The target is a Treponema nitrogen regulatory protein of the P-II family: MYRIEIISNKSVEEEITGALEENLPHILYTTVPLVYGRGGADRKLGTTTWPETNFVLISYIEDSELPVAKAVIASVKKKFKSEGIKMFAVRAEEL

The starting binder is a 117-residue nanobody: QLQLVESGGGLVQAGGSLRLSCTASGSAVEMGWFRQGPGKEREFVASIFVGDGLTYYVDSVKGRFTISRDNAKNTLYLQMNSLKSEDTAVYYCAARAFRDGILSEHWGKGTRVTVSS

This is the structural model for those sequences.
Amino acid sequence: MYRIEIISNKSVEEEITGALEENLPHILYTTVPLVYGRGGADRKLGTTTWPETNFVLISYIEDSELPVAKAVIASVKKKFKSEGIKMFAVRAEEL
Amino acid sequence: QLQLVESGGGLVQAGGSLRLSCTASGSAVEMGWFRQGPGKEREFVASIFVGDGLTYYVDSVKGRFTISRDNAKNTLYLQMNSLKSEDTAVYYCAARAFRDGILSEHWGKGTRVTVSS
């Protein structure tokens, strides 16, 4: 089992959740909205006139689902190239 | 070509109320209000995410202003209560929208609000 974490600009949140739900119909996830953070050299800020707004999505998925989740996020990244979308996975065990 | 048309500006006495409207010609992911007072730079006032309705306000308007949206009419609102002279400004409707995968900003022409004592 993997815990996946997606950190992204909130402007693409519905595209991410929509694409995950379409390709993994039984996916369960939690989002943390309005997360403020500092990226590295590749800061994906909105305009200087808008507050910075990010979200974090957390989901626990089966090993067989990880390739699908990776492909979905890669597709979203390709469509929205100017947006900072980061995905991480760590091994997890439900106790 | 996202177009934003504001209305509802005018003259109002301090302590009074005013409701601004903004009609959008297309879809956006986030909409908001900015204002520019005399001799000042444009400043953020409030925003709303179109998808989940999450709102954000600058501290100086919290509890007095309410941003909302009518999805059926594609119309953004700003309800301004307990108006103060420092709220005098041109108010701009703004939207962030994707065009060919690129997030862009779109602005209305503004509507003037004058708060008199």

The site consists mostly of target loops, around Lys10, Leu34, Trp50 and Phe80, with Glu13, Glu14 and Thr17 on a neighbouring helix. Below, residues belong to the binder unless assigned to the target, and numbering is sequential rather than by an antibody scheme. All structures and outcomes are computed predictions, untested by experiment.

## Variant 1

Q: Does predicted binding survive Phe49Leu/Asp52Ser intact?

A: No, it weakens. Phe49 lay against target Lys10 and Thr53, and Asp52 formed a salt bridge with that lysine. The variant has no reliable pose, but losing both ring and charge plausibly loosens the hold on the lysine.

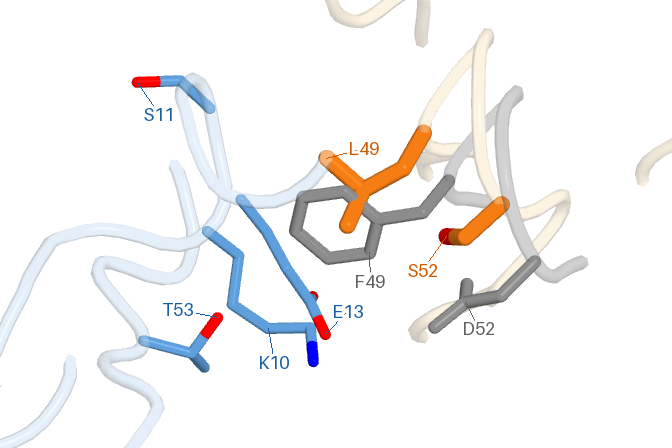
Phe49Leu/Asp52Ser near target Lys10, Glu13 and Thr53, with old side chains gray, new ones orange and target residues blue. Throughout, dashed lines are the polar contacts of just the one model drawn; the discussion ignores those that don't recur across predictions.

## Variant 2

Q: May I ask whether Leu54Val/Gly101Met is bad news for predicted binding?

A: Yes, very bad news. Leu54 touched target Lys10 and Leu34, while Gly101 skimmed target residues 79–82. Methionine may crowd that stretch, though no dependable pose shows it.

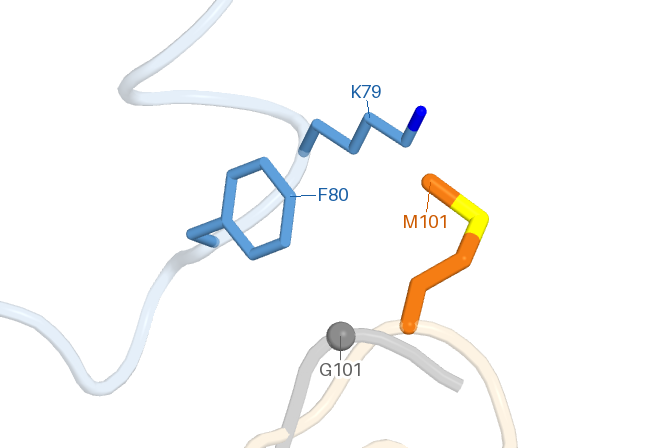
Gly101Met beside target Lys79 and Phe80.

## Variant 3

Q: Is Gly51Ser/Arg96His expected to enhance or reduce affinity?

A: It is expected to do neither. Ser51 meets target Glu14, which glycine only grazed, and His96 keeps arginine's contact with target Trp50 while adding a hydrogen bond. Tyr56 gains target Tyr36, but Leu54 loses target Lys10.

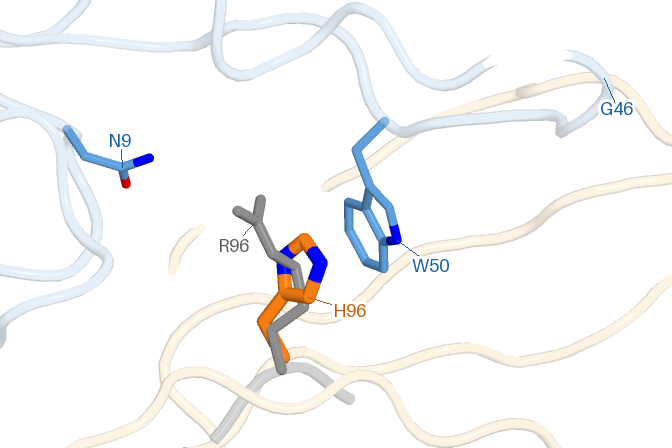
Arg96His beside target Asn9, Gly46 and Trp50.

## Variant 4

Q: Before I order Arg96Phe/Phe98His, does it hurt predicted binding?

A: Yes, binding suffers in the model. Arg96 rested on target Trp50, and Phe98 among target Ser11, Val12, Phe80 and Glu83. The new contacts are uncertain, but polar histidine may suit that partly hydrophobic patch poorly.

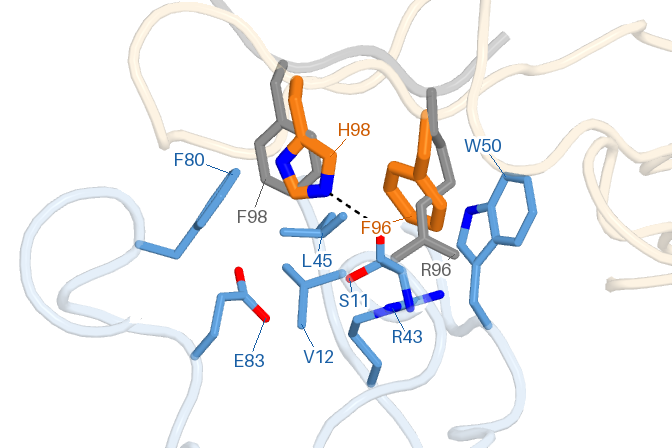
Arg96Phe/Phe98His with target Val12, Trp50 and Phe80.

## Variant 5

Q: Weaker or stronger: the binder with Gly32Ile/Arg96Leu?

A: Predicted to be much weaker, with no trustworthy pose. Both original residues bordered target Trp50, glycine only just. Isoleucine might take space the tryptophan needs, or leucine might cover it less well than arginine.

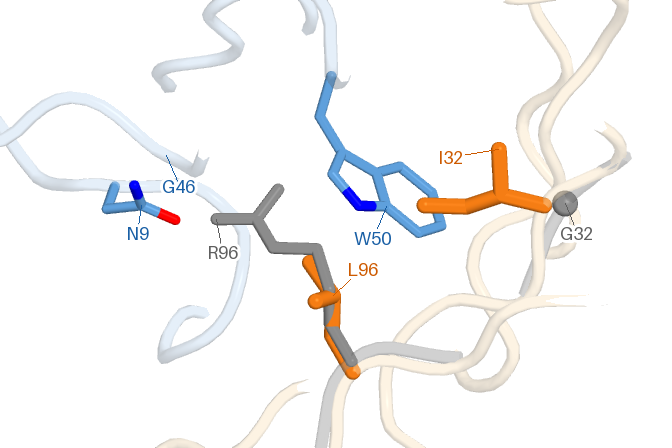
Gly32Ile/Arg96Leu laid onto the earlier pose, near target Trp50.

## Variant 6

Q: Is Leu54Tyr/Glu105Asp predicted to bind more strongly than the running best?

A: Yes, and it becomes the running best. Tyr54 keeps target Lys10 and trades target Leu34 for Pro33 and Val35. The shorter Asp105 retains the hydrogen bond to target Trp50 without glutamate's packing, and Arg42 gains target Thr48. Either mutation could be responsible.

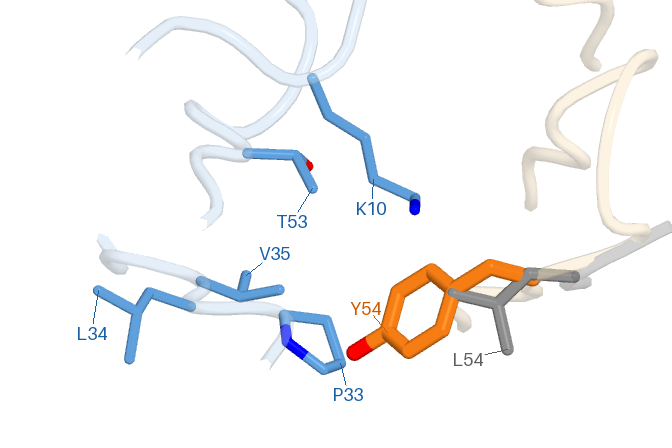
Leu54Tyr among target Lys10, Pro33, Leu34 and Val35.

## Variant 7

Q: Does modelled binding survive Tyr54Val/Ile102Val intact?

A: Yes, intact, and the running best stays. Val54 touches target Lys10 and Leu34, as leucine did, while position 102 loses its faint contact with target Ser82. A ring at 54 therefore seems dispensable.

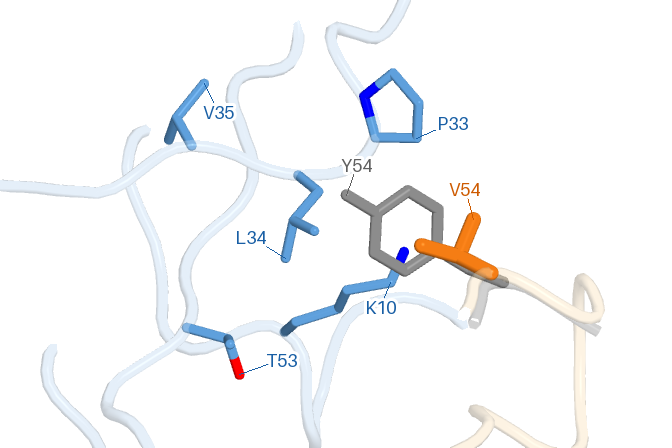
Tyr54Val among target Lys10, Pro33, Leu34 and Val35.

## Variant 8

Q: Would Ser47Ile/Arg96His be bad news for predicted binding?

A: Yes, it would. Both positions still touch target Trp50, and histidine adds a hydrogen bond, so the contacts do not explain the loss. Since variant 3 tolerated His96, suspicion falls on the bulkier Ile47, although the backgrounds differ.

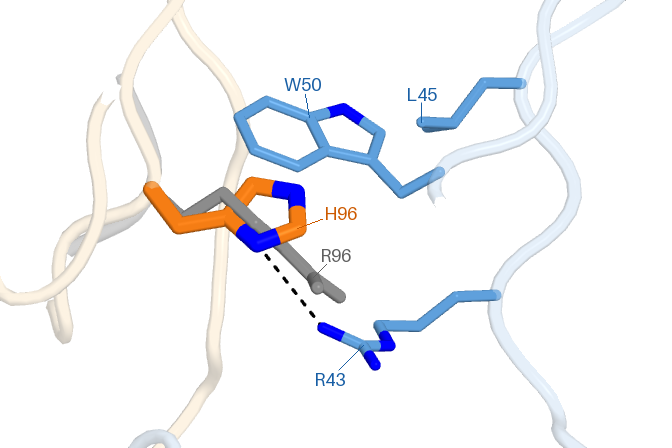
Arg96His near target Arg43, Leu45 and Trp50.

## Variant 9

Q: Is Asp52Glu/Ala95Val expected to be affinity-enhancing or affinity-reducing?

A: Expected to be reducing. Glu52 preserves the salt bridge to target Lys10, and position 95 still only brushes target Trp50. However, Arg42 loses target Thr48 and Tyr54 loses target Val35, perhaps because the larger side chains shift the fit.

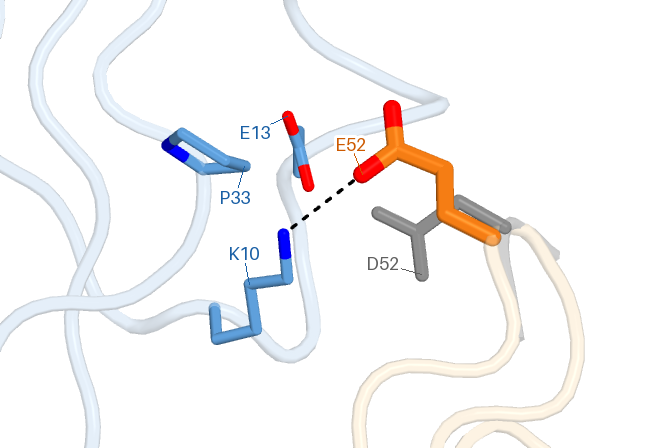
Asp52Glu beside target Lys10, Glu13 and Pro33.

## Variant 10

Q: Before Phe49Leu/Arg96Trp goes on the order sheet, does it hurt binding?

A: Yes, predicted binding suffers badly, and no pose is convincing. Leucine may not replace phenylalanine's broad face against target Lys10 and Thr53, and Trp96 may be too bulky beside target Trp50.

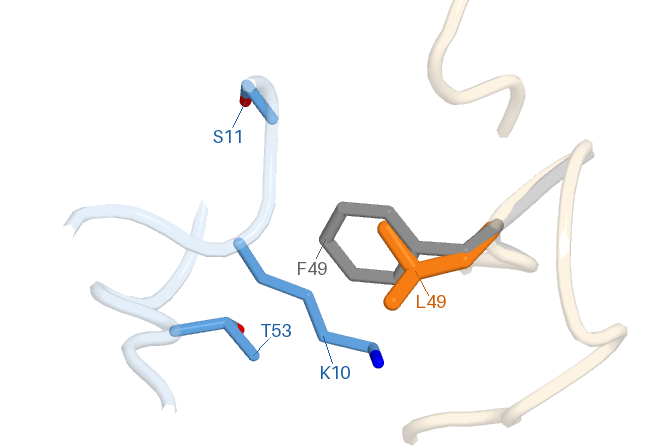
Phe49Leu laid onto the earlier pose, near target Lys10 and Thr53.

## Variant 11

Q: Weaker or stronger: the binder with Asp52Ser/Phe98Leu?

A: Far weaker in the prediction. It gives up both the charge facing target Lys10 and the ring against target Val12 and Phe80. Either loss could matter, and the new arrangement is unresolved.

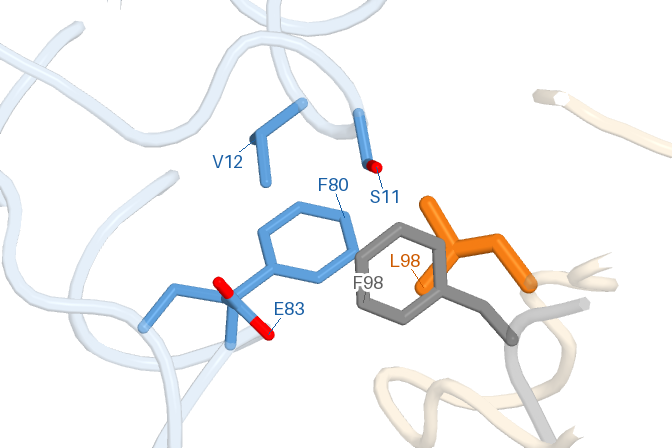
Phe98Leu among target Ser11, Val12, Phe80 and Glu83.

## Variant 12

Q: Is Phe49Arg/Phe98Tyr a stronger predicted binder than the running best?

A: No, much weaker, and it cannot be placed reliably. Arg49 would bring positive charge beside target Lys10, while tyrosine's hydroxyl may not fit where Phe98 met target Val12 and Phe80.

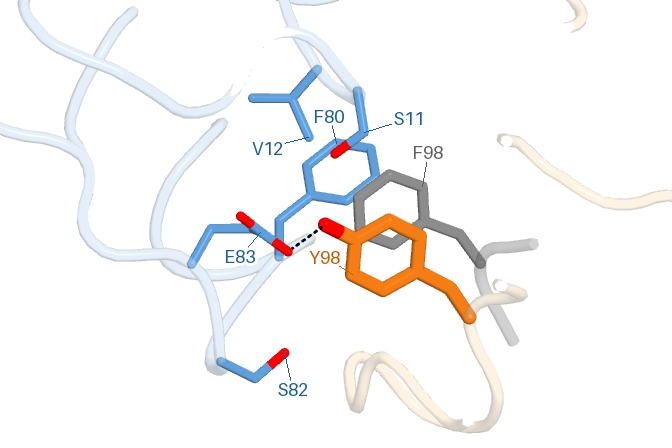
Phe98Tyr among target Val12, Phe80 and Glu83.

## Variant 13

Q: Does predicted binding survive Gly51Tyr/Tyr54Val intact?

A: Yes, and it improves, so both mutations carry forward. Where glycine hardly reached the helix, Tyr51 lies against target Glu13 and Glu14 and hydrogen-bonds to target Thr17. Val54 exchanges target Pro33 and Val35 for Leu34. Because variant 7 included Val54 and was neutral, Tyr51 is the likelier contributor.

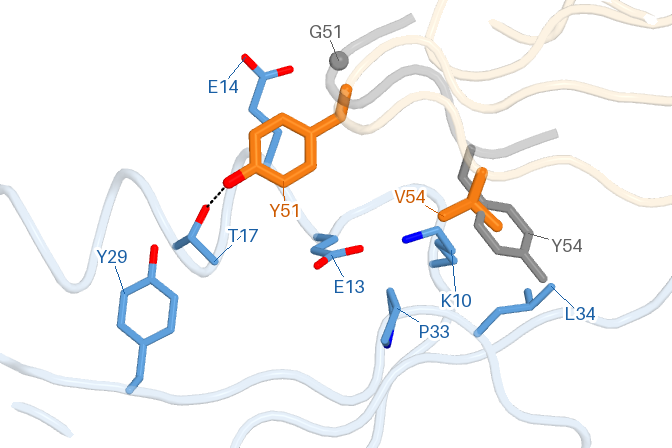
Gly51Tyr/Tyr54Val with target Glu13, Glu14, Thr17 and Leu34.

## Variant 14

Q: May I ask whether Tyr56Met/Ser104Glu is bad news for predicted binding?

A: No, it is good news, and both mutations join the running best. Met56 keeps tyrosine's contacts with target Tyr36 and Pro51 and adds target Leu34 and Thr53, suggesting that a flexible hydrophobic chain fits well. Position 104 makes no lasting contact before or after, though its new charge could contribute.

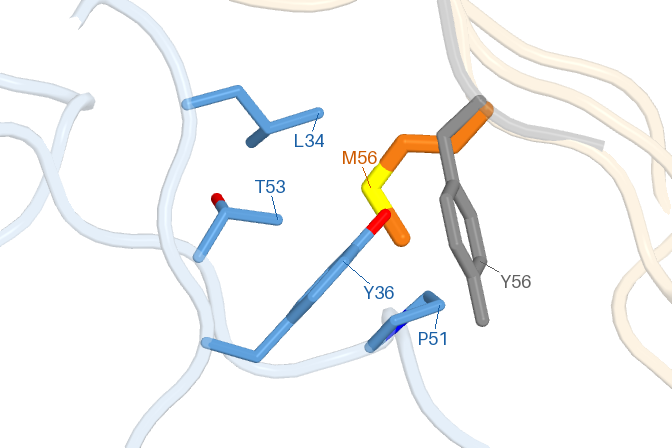
Tyr56Met among target Leu34, Tyr36, Pro51 and Thr53.

## Variant 15

Q: Is Met56Trp/Leu103Arg expected to enhance or reduce affinity?

A: It is expected to reduce it. Trp56 hydrogen-bonds to target Tyr36, and Arg103 adds salt bridges to target Glu52 and Glu83. Yet position 56 loses target Leu34, Phe49 loses target Thr53, and Val54 loses target Lys10. The lost packing may outweigh the new polar bonds.

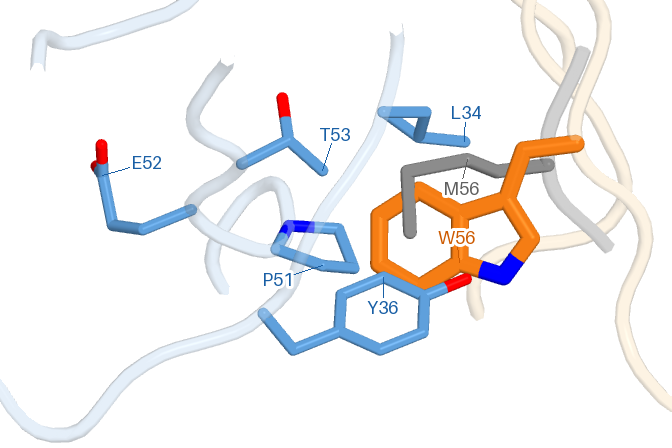
Met56Trp among target Leu34, Tyr36, Pro51 and Thr53.

## Variant 16

Q: Before I order Tyr51Gly/Asp52Ser, does it hurt predicted binding?

A: Yes, severely. Gly51 surrenders the helix packing and the hydrogen bond to target Thr17, and Ser52 cannot form the salt bridge to target Lys10. Both small residues scarcely reach the target.

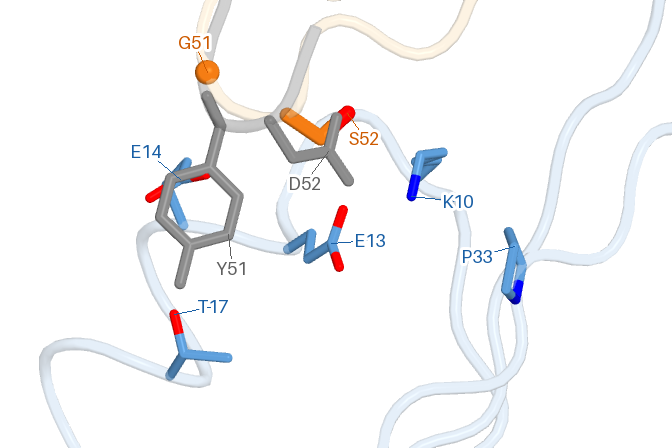
Tyr51Gly/Asp52Ser near target Lys10, Glu14 and Thr17.

## Variant 17

Q: Weaker or stronger: the binder with Tyr51Asn/Asp52Arg?

A: Computed to be far weaker. Asn51 hydrogen-bonds to target Glu14, and Arg52 pairs with target Glu13, whose charge sat unfavorably near aspartate. These gains apparently cannot replace the tyrosine's contacts and the bridge to target Lys10.

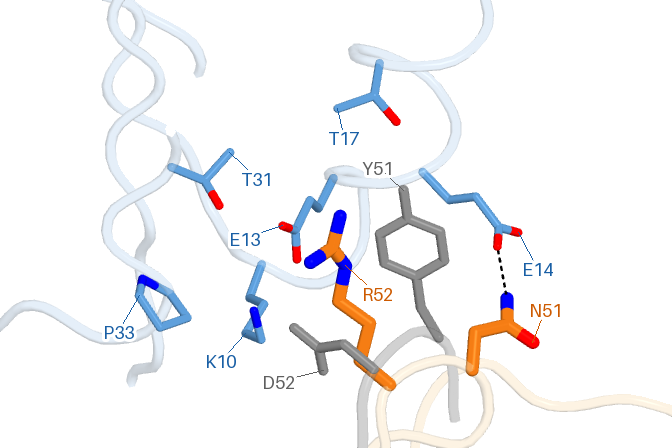
Tyr51Asn/Asp52Arg near target Lys10, Glu13, Glu14 and Thr17.

## Variant 18

Q: Is Arg96Trp/Phe98Tyr a stronger predicted binder than the running best?

A: No, much weaker, with no credible pose. The new side chains may crowd target Trp50 and the patch around target Phe80. Each appeared in an earlier large loss, but neither is tested alone.

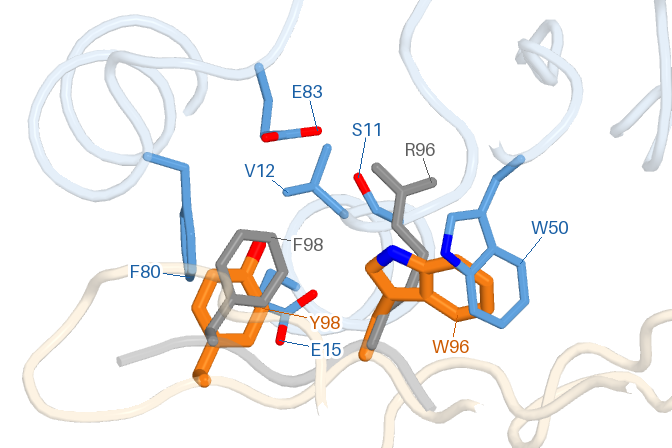
Arg96Trp/Phe98Tyr laid onto the earlier pose, near target Trp50 and Phe80.

## What the predictions favor

Variant 14 is the overall best, with far better predicted binding than the start. It carries Gly51Tyr/Leu54Val/Tyr56Met/Ser104Glu/Glu105Asp.

Final sequence: QLQLVESGGGLVQAGGSLRLSCTASGSAVEMGWFRQGPGKEREFVASIFVYDGVTMYVDSVKGRFTISRDNAKNTLYLQMNSLKSEDTAVYYCAARAFRDGILEDHWGKGTRVTVSS

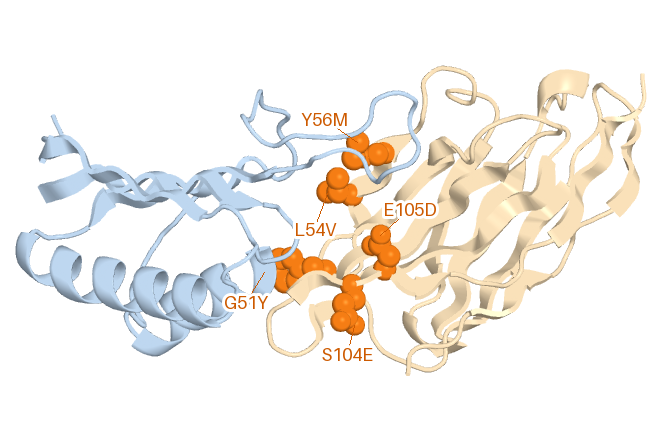
The final complex, with the target pale blue, the binder pale orange and the changed side chains as orange spheres.

The predictions favor surrounding target Trp50 with Phe34, Arg96, a hydrogen-bonding acid at 105, and small residues at 32, 47 and 94. They favor Phe49 and Asp52 holding target Lys10, and Phe98 against target Val12 and Phe80. The best design adds a tyrosine at 51 to reach the helix and a flexible hydrophobe at 56, while valine suffices at 54.

Because the mutations come in pairs, individual preferences remain inferences. Still, the predictions argue against replacing Phe49, Asp52 or Phe98, adding bulk around target Trp50 or at Gly101, and trading close packing for extra salt bridges.